Edits to an antibody Fv against a Campylobacter jejuni Gfo/Idh/MocA family protein

Target sequence: MGNVAFLGAGAIASKVAPMLKQAGFTPYAVGSLSNAKEFASAYGFSKFYTNYEELVKDENIDLVYINTPHSLHYSHIKLCLQNAKMCFVKSLLH

Starting Fv, each chain numbered sequentially: VH: EVQLQQSGPELVKPGASVKISCKASGYDIEELEMNWMKQSPEKSLEWIGEIDPDIGDTTDNQKFKAKATLTVDKSSSTAYMQLKSLTSEDSAVYYCARSFLTYWGQGTSVTVSS VL: DIVLTQSPASLAVSLGQRATISCRASESLSDVRSKHMQWYQQKPGQPPKVLIYALSNLKSGVPARFSGSGSGTDFSLNIHPVEEDDIAMYFCQQGGYYPHTFGGGTKLEIK

Computed backbone of the complex, before any changes:
């Protein structure tokens, strides 16, 4: 199955993370500016990054799920595509 | 280092409102949700709710939905909780904390005089 | 709502011995939800201080004599060896389900 990386490690990301294994994906890496290590430990990600540019260069990542602030989504989608990563963006939950 | 600095103690009359501030430093306030808790002397800690500081959406404990309103001012890196229609049951220490509750403010004492 | 029931409500332990504080959830938590179980220490006049985050991870600066564990409905905080500085209230907290909930607390004393 595919190795998934998260950009962003907030409350919405914590809701999605348990669904990865149920869907047959591997929680591989998480990137966050300030809590990546704690989030990786909580949800069983093998790696963490505090620099998104380094995360997207990791050759073992098959898919990136973007959970960052809305205002940054365009730049984060661009970053993923420039590094040949397929990505999905968090949906708004209400 | 992550720090959350709350506003000072409040002494208020029944029926009034109070607005508690929580100023974040050491990280970008947009990055993570801000949570609020109540602690009264006779009760354990209760989670009031959390706010997504980027879009302003909240997830509220239903018990507090009519009592508390959560907001964020991103330009000042400050979260707010307004408590309205105060009664003696609202006398407590109130805390802000960043998701996942690993960094807490110092607390704000609210005393409702009756 | 997930109710967390702590036991005992009060615990007196000799210096150097082991203190075990129990936290029972009202519903069985999956392994993933259990990763949101946390433990806090609170001394009078202070905010809660996180000791254990994400079930069993020791917060930076917290002595290794603290440990957290558990699964399903049964979770515990262990303190070994107990030191005088450990006199405090202790709370468990679950963040796996909304609303987040806390245990009622356990007072630790030295006998």
């Amino acid at each position: 199955m595919g190795n998934v990386a998260f950009l962003g490690a907030g409350a919405i990301a914590s809701k999605v993370a348990p669904m990865l294994k149920q869907a047959g994906f591997t929680p591989y890496a998480v990137g966050s500016l300030s809590n990546a290590k704690e989030f990786a430990s909580a949800y069983g990600f093998s790696k963490f990054y505090t620099n998104y540019e380094e995360l997207v260069k990791d050759e073992n990542i098959d898919l990136v799920y973007i959970n960052t602030p809305h205002s940054l989504h365009y730049s984060h989608i661009k970053l993923c595509l420039q590094n040949a990563k397929m990505c999905f963006v968090k949906s708004l939950l209400h | 280092e992550v720090q959350l600095q709350q506003s000072g103690p409040e002494l208020v009359k029944p029926g009034a409102s109070v607005k508690i501030s929580c100023k974040a430093s050491g990280y970008d306030i947009e990055e993570l949700e801000m949570n609020w808790m109540k602690q009264s002397p006779e009760k354990s800690l209760e989670w009031i709710g959390e706010i997504d500081p980027d879009i302003g959406d909240t997830t509220d404990n239903q018990k507090f939905k009519a009592k508390a309103t959560l907001t964020v001012d991103k330009s000042s890196s400050t979260a707010y909780m307004q408590l309205k229609s105060l009664t003696s049951e609202d006398s407590a220490v109130y805390y802000c904390a960043r998701s996942f509750l690993t960094y807490w403010g110092q607390g704000t004492s609210v005393t409702v005089s009756s | 709502d997930i109710v967390l029931t702590q036991s005992p409500a009060s615990l007196a332990v000799s210096l150097g011995q082991r203190a075990t504080i129990s936290c029972r959830a009202s519903e069985s938590l999956s392994d993933v939800r259990s990763k949101h179980m946390q433990w806090y220490q609170q001394k009078p006049g202070q905010p809660p201080k996180v000791l254990i985050y994400a079930l069993s991870n020791l917060k930076s600066g917290v002595p290794a004599r603290f440990s957290g564990s558990g699964s399903g409905t049964d979770f515990s905080l262990n303190i070994h060896p107990v030191e005088e500085d450990d006199i405090a209230m202790y709370f468990c907290q679950q963040g796996g389900y909304y609303p987040h909930t806390f245990g009622g607390g356990t007072k630790l004393e030295i006998k």

All structures and changes in binding described here were computed, not measured.

1. VH F100L left predicted affinity about the same. In CDR-H3, F100 had packed against target G10, S14 and F39. The smaller leucine kept only S14, while VL Y53 gained a hydrogen bond to the backbone of target E38. The aromatic ring appeared dispensable, but the starting design remained the running best.

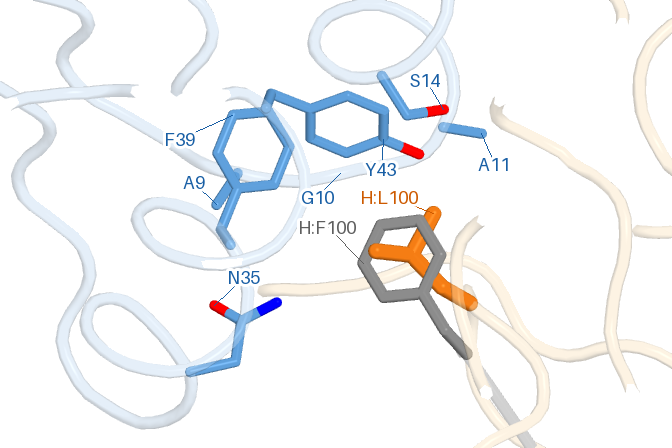
VH F100L near target G10, S14 and F39, with the old side chain gray, the new one orange and target residues blue. Dashes in these pictures mark polar contacts in a single prediction; a bond that most other predictions lack is treated as absent in the text.

2. VL V32E+Y53I was predicted to bind more weakly and was dropped. V32 in CDR-L1 had rested on target P18, and framework Y53 on target E38. The mutant could not be placed reliably. A charge against proline or the loss of the tyrosine ring could each have been responsible.

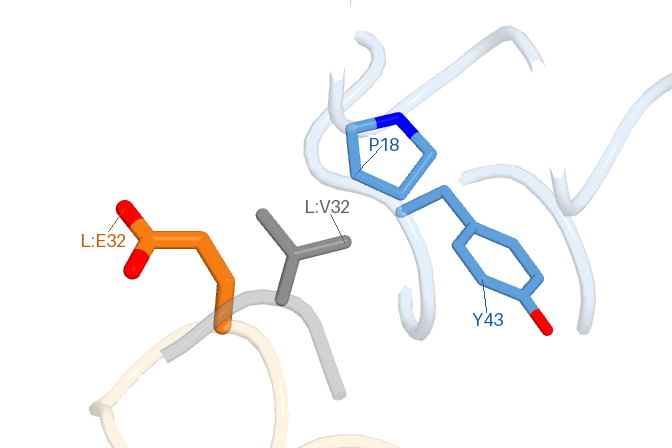
VL V32E with target P18 and Y43.

3. With VH E30L+F100L, predicted affinity increased, and the mutant became the running best. In CDR-H1, E30 had grazed target P69 and S71; L30 grazed only P69. L100 packed on target S14 and F39. VH D54 traded packing on target H70 for hydrogen bonds to target S71, and VL Y53 again bonded to the target E38 backbone. Since F100L alone had been neutral, the gain probably needed E30L, perhaps because leucine suits a proline neighbor better than a carboxylate does.

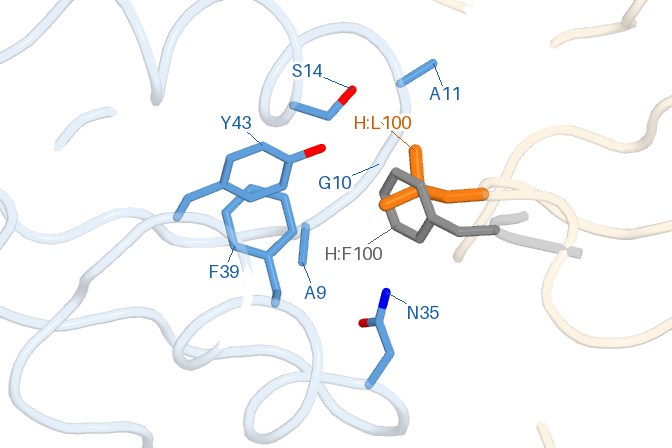
VH F100L with target G10, S14 and F39.

4. VH E33Q was disfavored by the calculation and set aside. Like the glutamate, this CDR-H1 glutamine packed on target A11 and hydrogen-bonded to its backbone. Elsewhere, VH E31 lost packing on target L33 and S34, and VH L100 on target F39, while VH D54 regained target H70. In this pose the amide added no contact of its own, and the losses around it may explain the result.

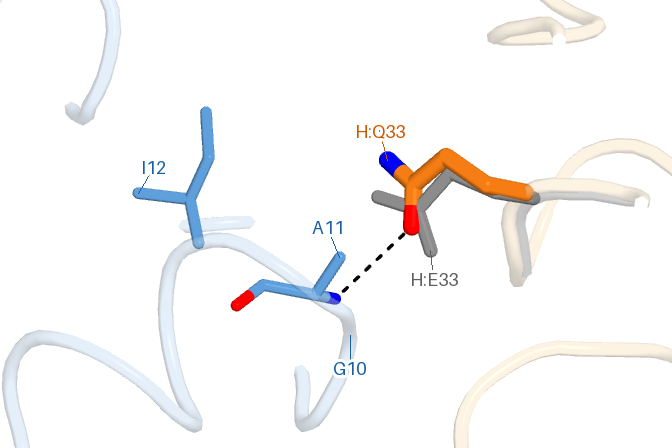
VH E33Q with target G10, A11 and I12.

5. The modelled interaction got weaker with VH L32N+VL K59N, which was not kept. VH L32 had lain at the edge of target A9, G10, S34 and N35, and VL K59 in CDR-L2 had formed a salt bridge with target E38. No dependable structure emerged. Asparagine cannot supply that charge pair, although the VH edit may also have contributed.

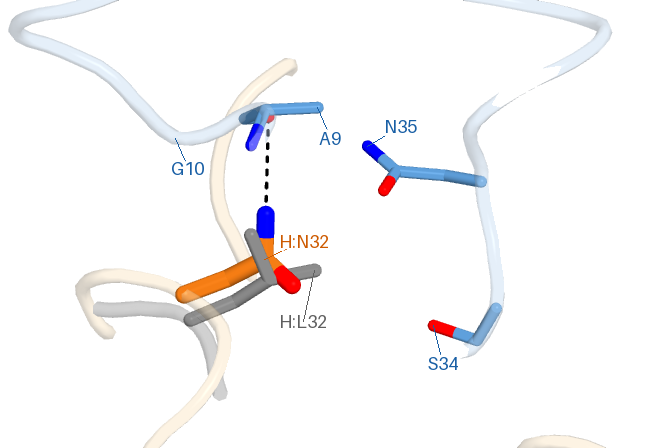
VH L32N with target A9, G10, S34 and N35.

6. Predicted affinity was lower for VH L100I+T102K, and the running best stood. L100 had packed on target S14 and F39, and T102 had brushed target E38. The mutant's placement was uncertain, so any pairing of lysine with E38 was unconfirmed. Either isoleucine's branching near the backbone or lysine's length might have disturbed CDR-H3.

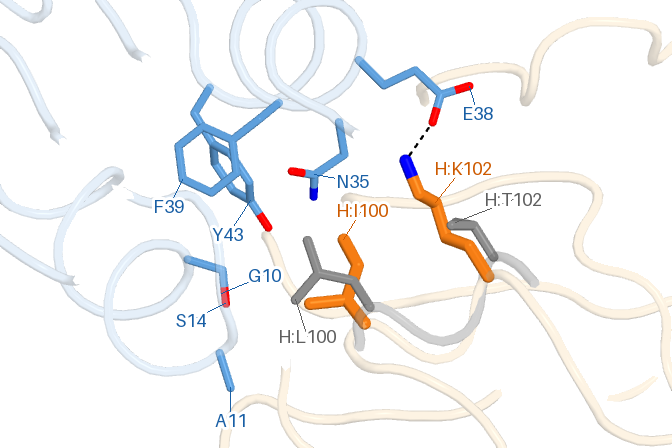
VH L100I+T102K with target S14, E38 and F39.

7. VH D28Y made no clear difference to predicted affinity and was not adopted. D28 in CDR-H1 had no lasting contact, whereas tyrosine reached target L33 and L72, and VH E31 gained packing on target S32. Against this, E31 lost packing on target S34, VH R98 its hydrogen bond to S34, and VH L100 its contact with target F39. Gains and losses seemed to cancel.

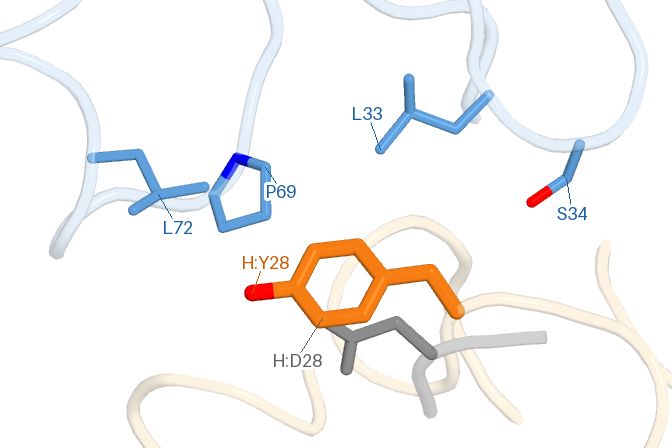
VH D28Y with target L33, S34, P69 and L72.

8. VH S99R+VL Y53R was strongly disfavored by the calculation and discarded. VH S99 had just reached target A11. VL Y53 had packed on target E38 and A42 and bonded to the E38 backbone. The binding geometry became uncertain. Arginine may have been too large at VH 99, or a poor substitute for the ring at VL 53; both replacements of Y53 fared badly, though neither was tested alone.

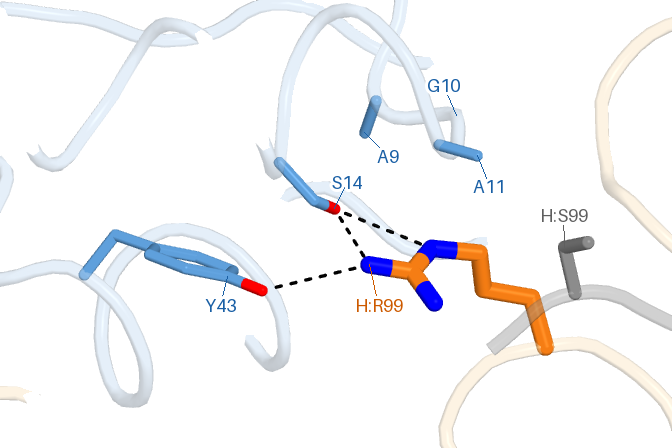
VH S99R with target A9, G10, A11 and S14.

9. Predicted affinity decreased sharply with VH Y27S, which was rejected. Y27 had only skimmed target S34, yet the mutant yielded no trustworthy complex. So slight a contact does not explain the loss; the ring may instead support the shape of CDR-H1.

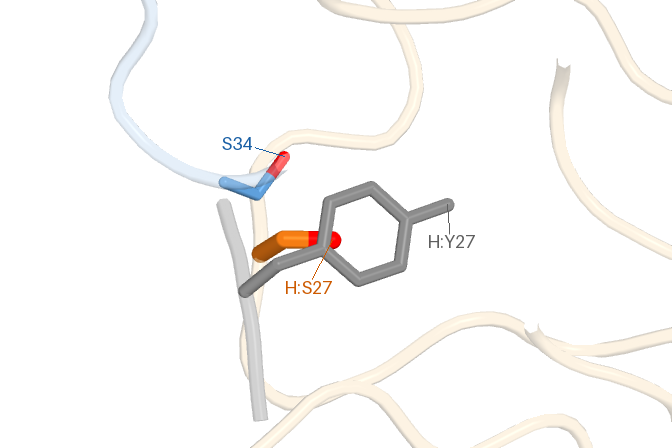
VH Y27S with target S34.

10. VH D52Q+VL Y98W was predicted to bind about as tightly as the running best, which was retained. In CDR-H2, VH 52 exchanged a marginal contact with target K90 for one with target H70. In CDR-L3, tryptophan lay against target K15 as tyrosine had, suggesting that either ring can cover the lysine. VH E31 lost packing on target S34.

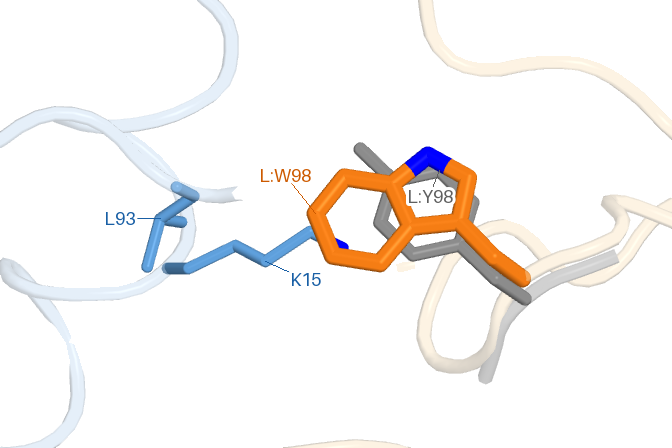
VL Y98W with target K15 and L93.

11. VH I29F+VL H36L was predicted to bind much more tightly and became the running best. The pose shifted. VL H36 in CDR-L1 had been packing on target S14 and K15, whereas L36 sat on target A42 and Y43, a helical patch suited to a nonpolar side chain. VH 29 made no steady contact before or after, so any effect there was probably indirect. VH L30, L32 and D52 gained packing on target P69, S34 and A11, respectively. VH E31 lost packing on target L33 and S34, and VH D54 its bond to the target S71 backbone. The gain could not be assigned to either edit alone.

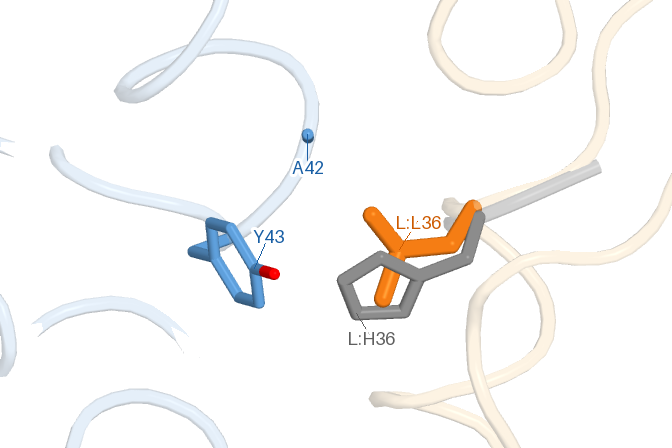
VL H36L with target A42 and Y43, the old binder laid onto the new pose.

12. VH E33Q, made on this background, was favored by the calculation and carried forward. Glutamine kept the packing and backbone hydrogen bond at target A11 and added a hydrogen bond to target S14. The same edit had been disfavored in mutant 4, where that bond was absent. The shifted pose probably brought the serine within reach of the amide.

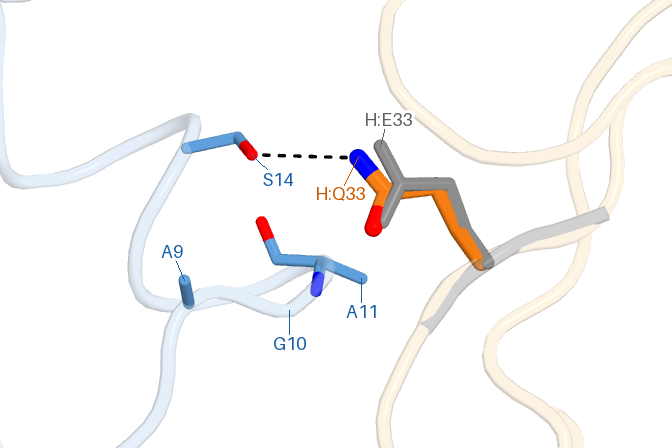
VH E33Q with target G10, A11 and S14.

13. The modelled interaction became far weaker with VH L30A+L32F, so the running best was unchanged. L30 had packed on target P69, and L32 on target S34 and N35. The mutant gave no convincing arrangement. Alanine may have been too short to reach the proline, or phenylalanine too bulky against the loop.

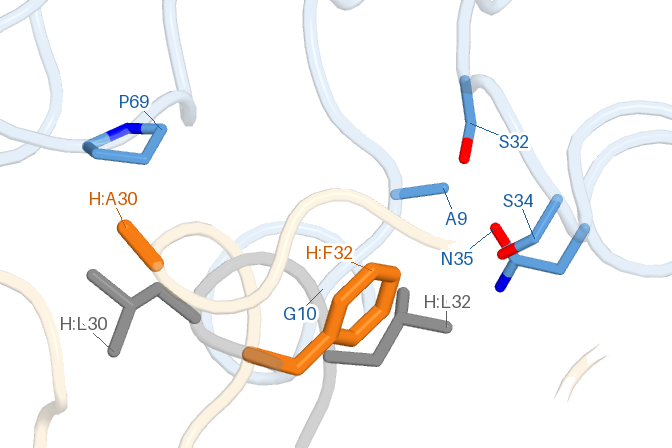
VH L30A+L32F with target S34, N35 and P69.

14. VH D28Y again left predicted affinity essentially level and was not kept. D28 had grazed target S34 and P69; tyrosine packed on target P69 and L72 and hydrogen-bonded to target S71. The contacts did not explain why these additions brought no benefit.

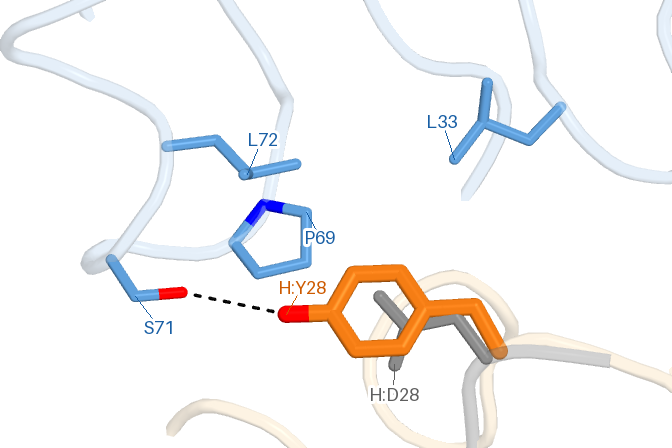
VH D28Y with target P69, S71 and L72.

15. The calculation was indifferent to VH L101M+VL D31E, which was not adopted. Neither position, in CDR-H3 and CDR-L1 respectively, touched the target consistently before or after these conservative edits. VH S99 gained a hydrogen bond to target N35, without evident benefit.

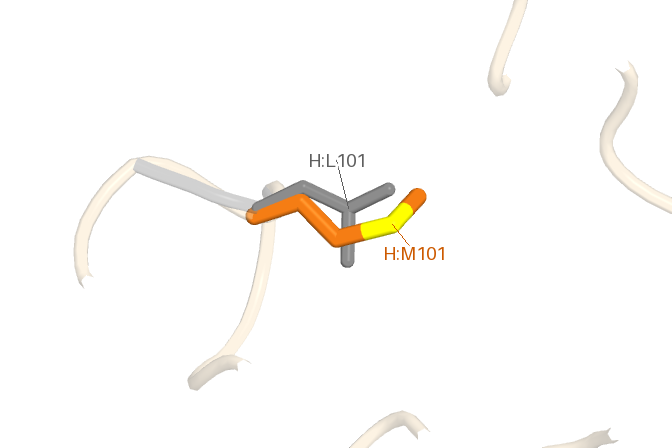
VH L101M, with no target residue close enough to be drawn.

Mutant 12 was the overall best, carrying VH I29F+E30L+E33Q+F100L and VL H36L. Its interface was modelled with confidence, and its predicted affinity was far higher than that of the starting design.

Final Fv: VH: EVQLQQSGPELVKPGASVKISCKASGYDFLELQMNWMKQSPEKSLEWIGEIDPDIGDTTDNQKFKAKATLTVDKSSSTAYMQLKSLTSEDSAVYYCARSLLTYWGQGTSVTVSS VL: DIVLTQSPASLAVSLGQRATISCRASESLSDVRSKLMQWYQQKPGQPPKVLIYALSNLKSGVPARFSGSGSGTDFSLNIHPVEEDDIAMYFCQQGGYYPHTFGGGTKLEIK

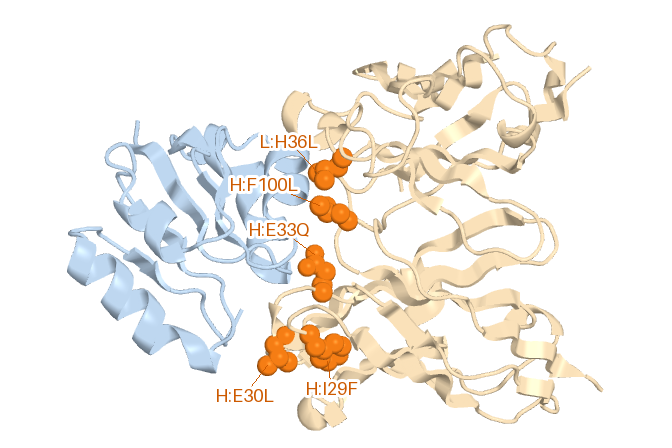
The whole final complex, with the target pale blue, the binder pale orange and side chains that differ from the start as orange spheres.

For this target, the predictions favor medium-sized nonpolar side chains at several sites: VH L30 on target P69, VH L32 on target S34 and N35, VL L36 on target A42 and Y43, and VL V32 on target P18. VH 100, which ended against target E38 and A42, accepted leucine or phenylalanine in the starting pose. Aromatic rings suit VL 53, against target E38, and VL 98, against target K15.

The favored design also has polar partners: VL K59 and VH T102 for target E38, VH D54 for target K90 and the H70 backbone, VH E31 for target S34, and VH T59 for target K15. Glutamine at VH 33 is preferred only in the pose where it reaches target S14 as well as A11.

The predictions argue most directly against replacing VH Y27 with a small residue. From paired edits, they also suggest caution about replacing VL Y53 or K59, shrinking VH L30, making VH L32 polar or bulky, putting isoleucine at VH 100, or adding charge at VL 32, VH 99 or VH 102. Extra contacts from tyrosine at VH 28 brought no predicted gain in either pose.